# Side-chain swaps in a minibinder against probable N-acetyltransferase 14

A phenylalanine on one of the target's strands was the landmark of this site, with aromatic side chains from both binder helices gathered around it. The target was probable N-acetyltransferase 14 from Chloroflexota, possibly just one domain of it, and the binder was a 92-residue miniprotein. All structures here were computed, and every verdict on binding came from a prediction, not an experiment.

Target sequence: MQESRFATGNSQLIIRDFQTDDQSLARELILSGLREHWGDAFAGVFLVALAGERLVGTGALIPERPGVARIARMSVAADMRRHGVGRQILQTLCSRARERGCQKIILETTSTWEGAAAFYRDFGFKVIGAWDGDTHFELQVRCT

Starting binder: NPPGEIVIVEPTPTIEGNEVTVTIVSGDATLIVRQDIDNPEEEPEVEYSGPKELTPEREELAIELFFAFLYFMLYGEGFDDFMEKLIEFLKN

Predicted starting complex, target first:
């Protein structure tokens, strides 16, 4: 899973030093980090898909620029493919993009992952190019 | 196990003024946890509406979940810890 959207300049050191059993210091550092990083850290949407008690998928929507958001962190459990989990996640992310006034959603996936590319095309994404081993997609969404 | 109903859970952080709020909706349950960013020594306020009782143990778990989620969103680490707490809160 790619983590670049949620990491900031000094975050590498903080990430390596946090432990949950050190609660008072951890809470102070978390709240302090919110003051410094709010606009970057919390502009997006994160979704979790559960089947009972089991994690079966994820997806994120991250602002890229005005009117444009990026889908990231898409995953679906291998044995849950063909059960519509990925489609439900994408439908929800698209709904959130519309609510936030986004007009376009972008993403990229590794070009050799033909199943992922087919999935996005079937959903309605269009290929806009390929470079550096990735295929790049976009989807127009309408705001209401 | 056979596939059951798929539930989409969307932990949602917001800040208004100096108060951070995390809202988690799962089916008919809603968890809301709030804290003043400038008063880290105050306990977060927990609100819950759902089919299961908010026991003192579940309230403590909700607070732990609140911080685990914020840590994950800020720094991109601790996903497993966040998910463990989320699943534990939802099943109890």
């Amino acid at each position: 899973m790619q983590e670049s959207r949620f990491a900031t300049g000094n975050s590498q050191l903080i990430i390596r030093d946090f432990q949950t059993d050190d609660q008072s210091l951890a809470r102070e550092l978390i709240l302090s980090g919110l003051r410094e990083h709010w606009g970057d850290a919390f502009a997006g949407v994160f979704l979790v898909a559960l089947a009972g008690e089991r994690l079966v998928g994820t997806g994120a929507l991250i602002p890229e620029r005005p009117g444009v958001a990026r889908i990231a962190r898409m995953s679906v459990a291998a044995d849950m493919r063909r059960h519509g989990v990925g489609r439900q996640i994408l439908q929800t992310l698209c709904s959130r993009a519309r609510e936030r006034g986004c007009q376009k959603i972008i993403l990229e996936t590794t070009s050799t992952w033909e199943g992922a590319a087919a999935f996005y095309r079937d959903f309605g994404f269009k290929v806009i190019g390929a470079w550096d081993g990735d295929t790049h997609f976009e989807l127009q969404v309408r705001c209401t | 196990n056979p596939p059951g109903e798929i539930v989409i859970v969307e932990p949602t952080p917001t800040i208004e003024g100096n108060e951070v709020t995390v809202t988690i909706v799962s089916g008919d349950a809603t968890l809301i946890v709030r804290q003043d960013i400038d008063n880290p020594e105050e306990e977060p306020e927990v609100e819950y509406s759902g089919p299961k009782e908010l026991t003192p143990e579940r309230e403590e778990l909700a607070i732990e979940l609140f911080f685990a989620f914020l840590y994950f969103m800020l720094y991109g680490e601790g996903f497993d810890d966040f998910m463990e707490k989320l699943i534990e809160f939802l099943k109890n």

That phenylalanine was F46. The binder's first strand paired with the target strand carrying it, while the binder's first helix lay against the target's helical residues I30, L31 and L34. Each variant was compared with the baseline, meaning the best design up to that point.

## I37E and E43N

These two loop swaps were predicted to be tolerated. Binder I37 had rested against target L31, L34 and R35, whereas glutamate reached only the arginine. Binder N43 replaced a salt bridge to target R27 with a hydrogen bond, and binder D38 lost its bridge to target R35. Neither ion pair seemed essential, and the baseline stayed.

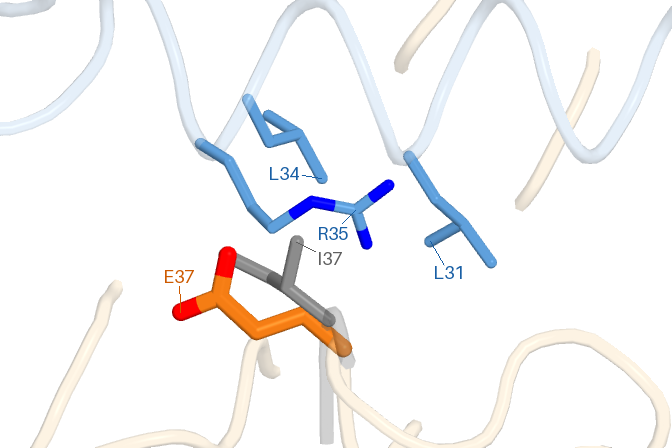
I37E beside target L31, L34 and R35, with the old side chain gray, the new one orange and target residues blue. Here and below, any dashes link polar atoms that lie close in one sampled model; the text counts only contacts that most of the models share.

## F72L and F82H

The predicted result was a large loss. Both binder phenylalanines, one on each helix, had touched target F46, and F72 had also met target R73. Leucine only grazed R73, and the more polar histidine found no consistent partner. Stripping this cover from F46 was the likely cause, though the swaps could not be judged separately.

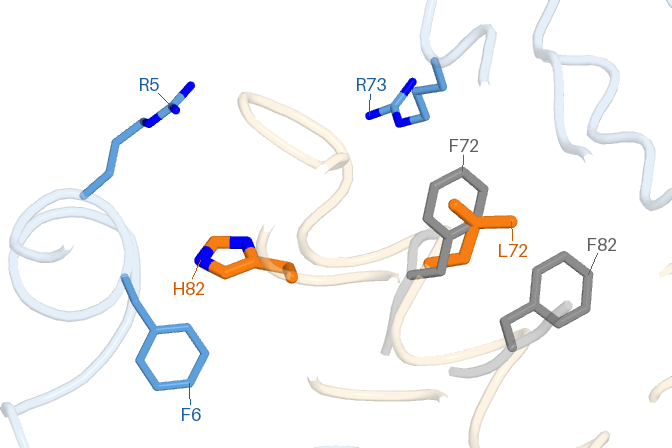
F72L and F82H with target R5, F6 and R73, the old binder superimposed on the new pose.

## E64L and D81N

This pair was predicted to be damaging. Binder position 64 only brushed target Q23 with either side chain, and position 81 stayed clear of the target. Each swap removed a negative charge from a helix, and elsewhere binder I37 slipped off target L34, but the contacts offered no clear explanation.

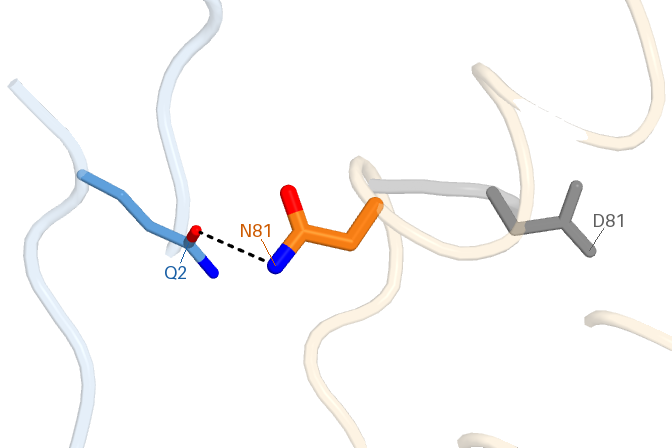
D81N with target Q2, the old binder overlaid on the new pose.

## P11D and I37V

A large predicted loss followed these swaps. Unlike proline, aspartate has a backbone NH, and binder D11 formed a main-chain hydrogen bond with target F46. It also brought a charge near that hydrophobic ring, which may have outweighed the bond. Binder V37 left target L31 for W38 while keeping L34 and R35. Since position 37 had already accepted glutamate, D11 was the likelier culprit.

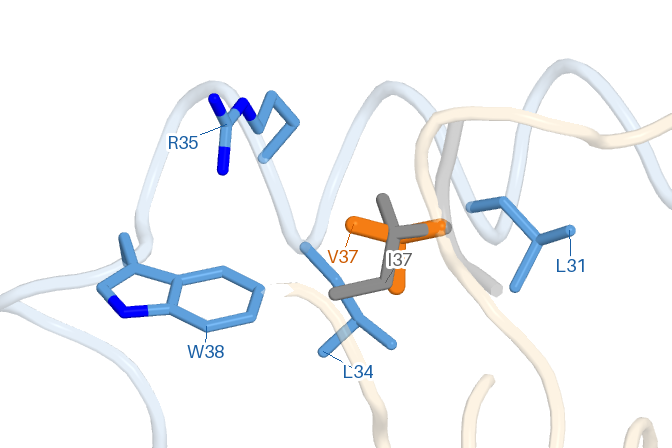
I37V among target L31, L34, R35 and W38.

## P40Y and E77F

Adding these aromatics was predicted to be neutral. In the binder's loop, proline had touched target E28, while tyrosine lay against L31 and R35 and hydrogen-bonded to the latter. Binder position 77 had no lasting contact before or after. Extra contacts at the rim brought no net benefit, so neither swap was kept.

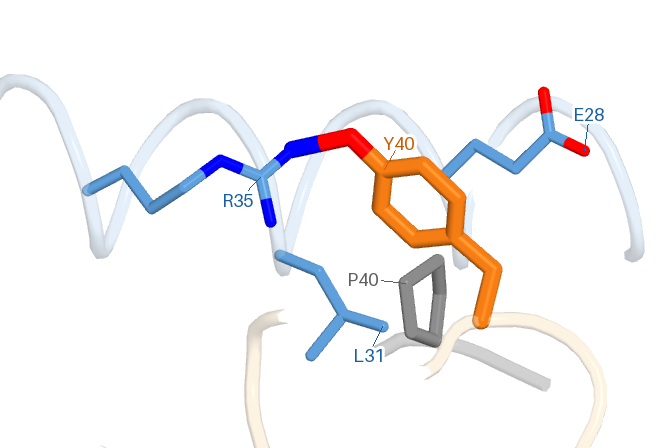
P40Y with target E28, L31 and R35.

## P40R and I87V

The prediction again showed little change. Binder R40 moved from target E28 to L31, which binder I37 released. On the second helix, shortening binder I87 to valine gave up target L50 and left only a glancing touch on E53. Both positions appeared forgiving.

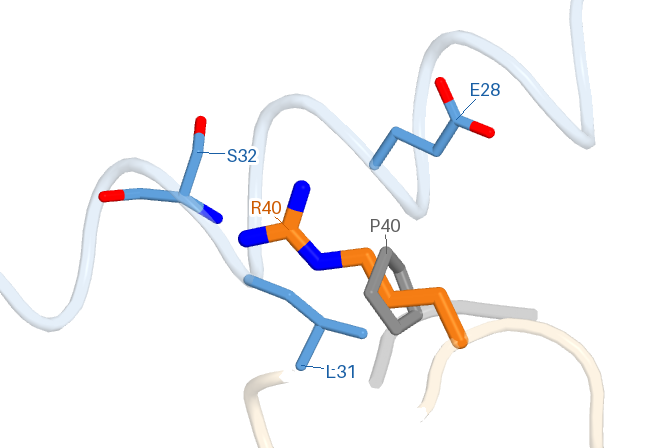
P40R near target E28, L31 and S32.

## E10W and Y75L

Together these were predicted to be severely damaging. Binder E10, on the pairing strand, had lain along target V45 and L47 and formed a salt bridge with R96. Tryptophan kept only L47 and could not replace the charge. Binder Y75 had merely skimmed target L29 and G33, and leucine lost even that. The broken salt bridge was the more obvious suspect, although the tyrosine may also have mattered.

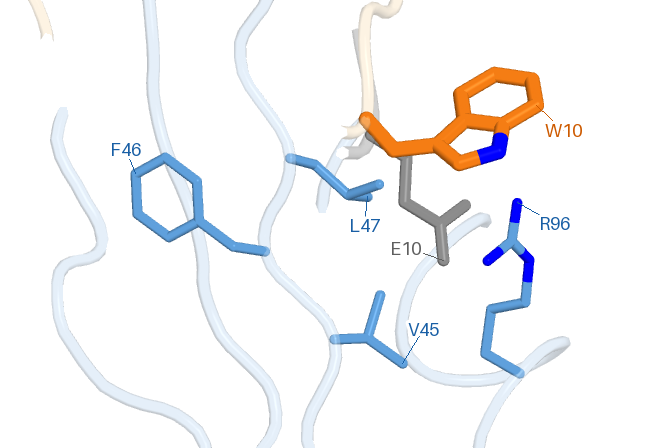
E10W with target V45, F46, L47 and R96.

## Y71L and Y75F

These first-helix swaps were tolerated in the prediction. Binder L71 still met target I30, as the tyrosine had, and F75 remained in faint contact with target G33. Position 71 apparently did not need a ring, nor position 75 a hydroxyl. The baseline was unchanged.

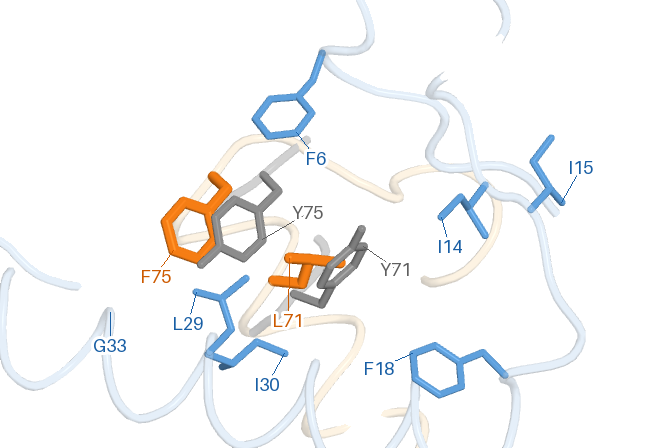
Y71L and Y75F with target residues including L29, I30 and G33.

## V9R and V20L

Neither a gain nor a loss was predicted. Binder R9 preserved valine's backbone hydrogen bond to target V48 and its contact with L50. Strand pairing uses the main chain, and arginine's long aliphatic stem can stand in for a hydrophobe, which may explain the tolerance. On the second strand, binder L20 touched target L34 just as valine had.

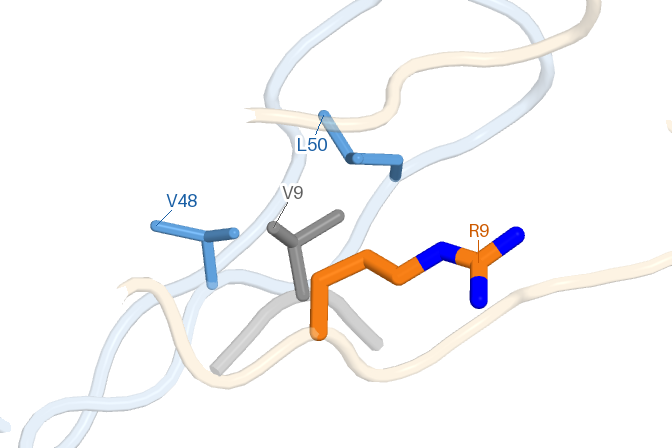
V9R beside target V48 and L50.

## L74A and F79L

Shrinking these side chains was predicted to be tolerated. Binder L74 had covered target I30, G33, L34 and F42, while alanine touched H37 and F42. Binder L79 gave up target L55 and T58 but stayed on F46. Keeping F46 covered may have been what separated this variant from F72L with F82H.

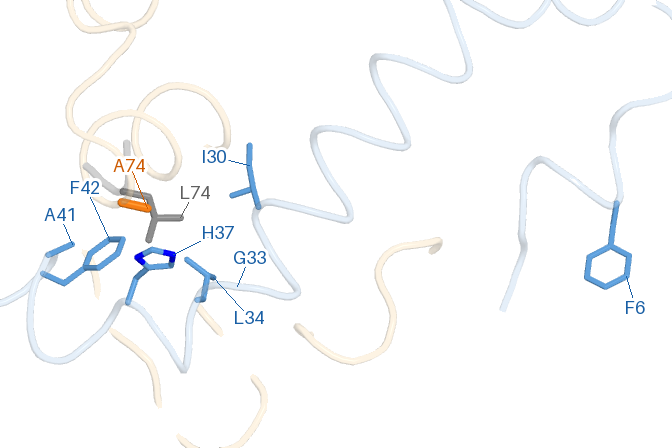
L74A with target residues including I30, G33, L34, H37 and F42.

## I6Y and L86F

This variant was a predicted gain and became the baseline. On the first strand, binder Y6 kept isoleucine's contacts with target A51 and V85 and added M80 and Q88. On the second helix, binder L86 had not engaged the target, but phenylalanine reached V48 and L50. Both larger side chains plausibly covered more nonpolar surface, and neither could be credited alone.

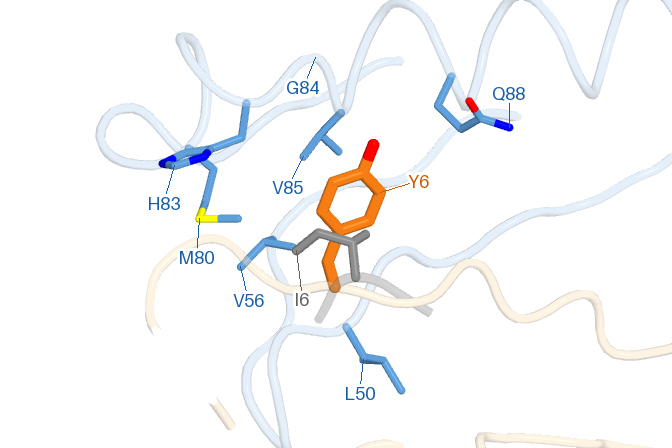
I6Y with target residues including M80, V85 and Q88.

## P11I and F79Y

These swaps were predicted to be advantageous, and both were carried forward. Binder P11 had hardly met target F46, whereas isoleucine both hydrogen-bonded to its backbone and nestled against it. Aspartate had made the same bond in a variant that fared badly, suggesting that a nonpolar side chain mattered too. Binder Y79 kept phenylalanine's partners, target F46 and R73, so the clearer structural change was at position 11.

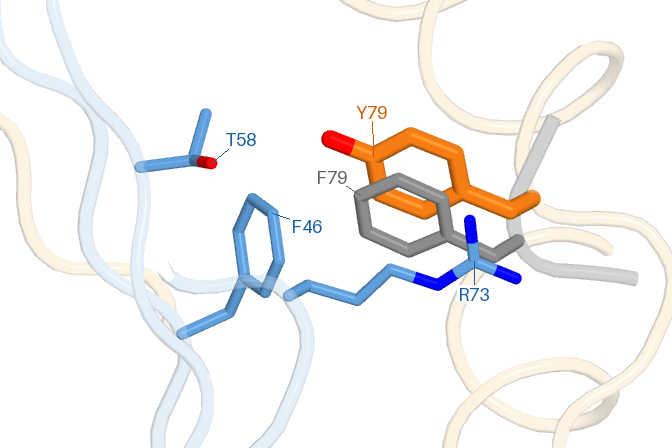
F79Y with target F46, T58 and R73.

## Y6I and I37L

Another predicted gain made this pair the baseline. Restoring binder I6 gave up the hydrogen bond that tyrosine had by then formed with target Q88, but kept M80 and V85 and regained A51. Binder L37 held target L31 and let go of L34.

Those local changes did not obviously explain the gain. Farther along the strand, binder P13 acquired a backbone hydrogen bond with target G44 and binder T14 met target A43, so longer strand pairing may have contributed.

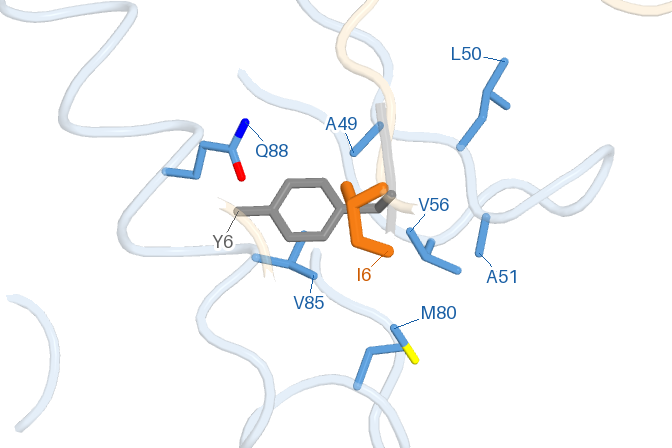
Y6I with target residues including A51, M80, V85 and Q88.

## F69V and M73K

The prediction for these first-helix swaps was a loss. In the baseline, binder F69 touched target F46, and binder M73 spanned target W38 and F46. Valine fell out of contact, lysine kept only W38, and binder P13 lost its bond to target G44. Uncovering F46 and bringing a charge toward the aromatic patch were both plausible causes.

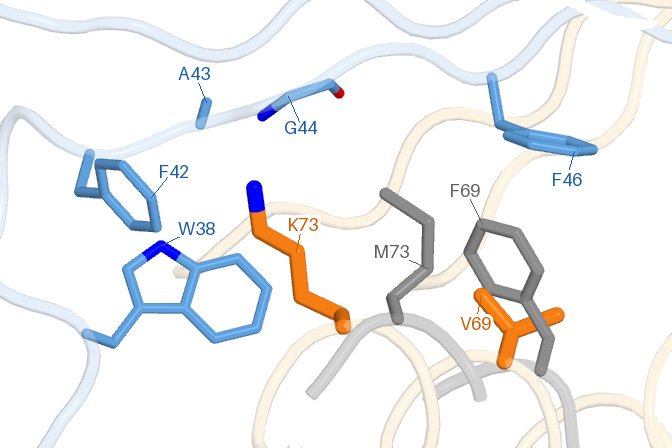
F69V and M73K with target residues including W38, F42, G44 and F46.

## T14V and Y79F

This pair was predicted to make little difference and was not kept. Binder V14 touched target A43 like the similarly shaped threonine. Binder F79 settled against target L55 and T58, which tyrosine had only brushed in this baseline. The hydroxyl looked dispensable, pointing tentatively to P11I as the source of the earlier gain.

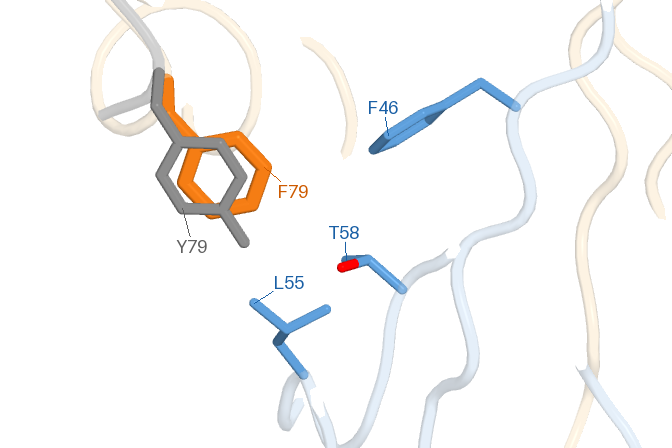
Y79F with target F46, L55 and T58.

## I8L and K91H

Both swaps together were predicted to be tolerated. Binder L8 retained target A49 and Q88 and exchanged L47 for T92, remaining a hydrophobe between the target's strand and helix. Binder H91 touched target E53 as lysine had. The baseline stood.

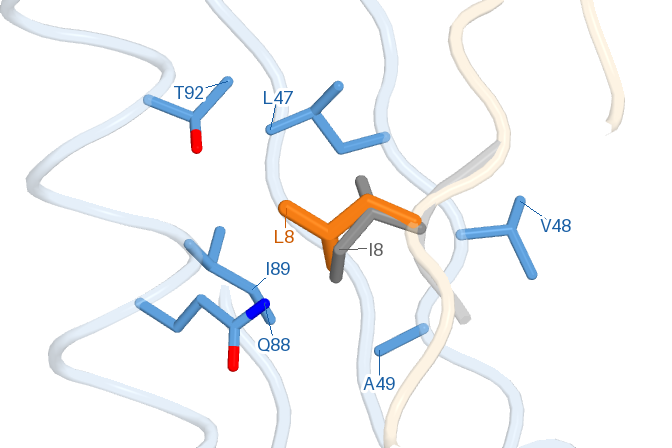
I8L with target residues including L47, A49, Q88 and T92.

## L74D and F86L

The predicted effect was neutral. Binder D74 left target G33 but stayed against L34, H37 and W38, hydrogen-bonding to the last two. Histidine and tryptophan both carry ring NH groups, which may have compensated for placing a carboxylate there. Binder L86 still reached target V48, so the phenylalanine did not appear essential in this setting. Neither swap was adopted.

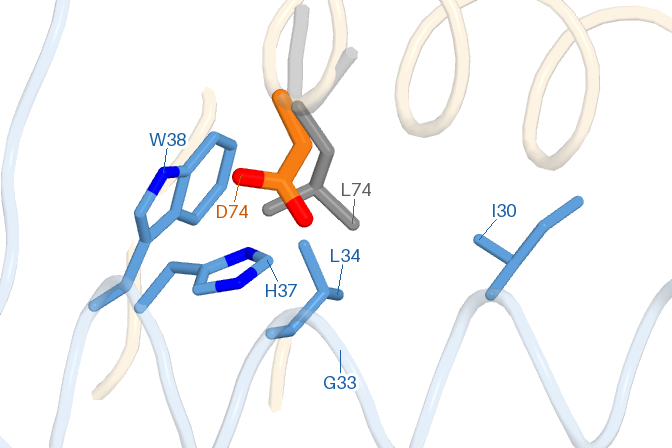
L74D with target I30, G33, L34, H37 and W38.

## I11Y and F72Y

These tyrosines were predicted to be tolerated, leaving the baseline in place. Binder Y11 kept both the backbone bond and the side-chain contact with target F46. Binder Y72 still touched target F46 and R73 and added a backbone hydrogen bond to R73. Both swaps preserved the cover over F46, which fitted the unchanged outcome.

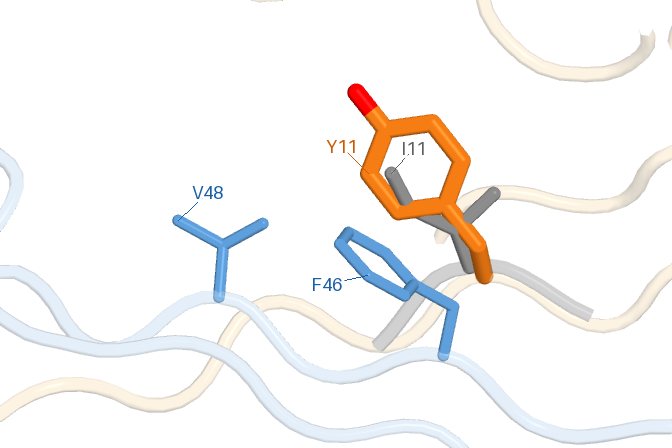
I11Y beside target F46 and V48.

## I8Q and V9P

This strand variant was predicted to be damaging. Binder Q8 kept target A49 and hydrogen-bonded to T92 but lost L47 and Q88. Binder P9 touched target V48 and L50 and retained a backbone bond to V48, although proline has no NH to donate and suits strands poorly. Since leucine at 8 and arginine at 9 had been tolerated, the cost probably came from polarity at 8, backbone restriction at 9, or both.

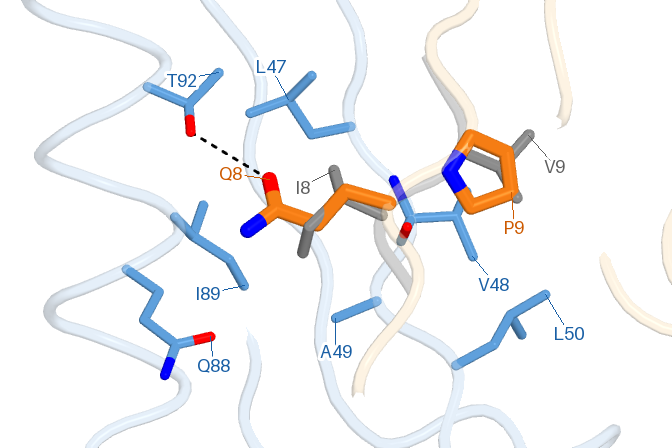
I8Q and V9P with target residues including L47, V48, A49, L50, Q88 and T92.

## The final design

The best design was the baseline established by Y6I and I37L. It differed from the start by P11I, I37L, F79Y and L86F, and it was a large predicted gain overall, with a confidently modelled interface.

Final binder: NPPGEIVIVEITPTIEGNEVTVTIVSGDATLIVRQDLDNPEEEPEVEYSGPKELTPEREELAIELFFAFLYFMLYGEGYDDFMEKFIEFLKN

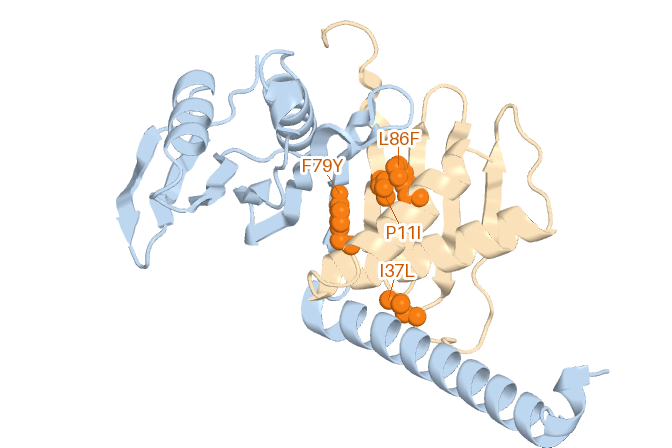
The final complex, with the target pale blue, the binder pale orange and side chains that differ from the start as orange spheres.

## What this target wanted

The predictions favored a long paired strand, with binder V7, V9, I11, P13, I15 and G17 making backbone bonds to target L50, V48, F46, G44, F42 and D40. Along it, they favored hydrophobes at binder positions 6 and 8, glutamate at 10 facing target R96, and isoleucine or tyrosine at 11.

They also favored surrounding target F46 with large nonpolar or aromatic side chains at binder positions 69, 72, 73 and 82. Binder F67, L70 and Y71 covered the target helix around I30, L31 and L34, while M83 and F86 covered target V48. Binder positions 40, 43, 74, 79, 87 and 91 accepted alternatives with little predicted effect.

Because swaps came in pairs, the warnings remained inferences. The predictions disfavored uncovering target F46, putting a charge at binder 11 or 73, replacing binder E10 with a bulky aromatic, and combining a polar residue at 8 with proline at 9.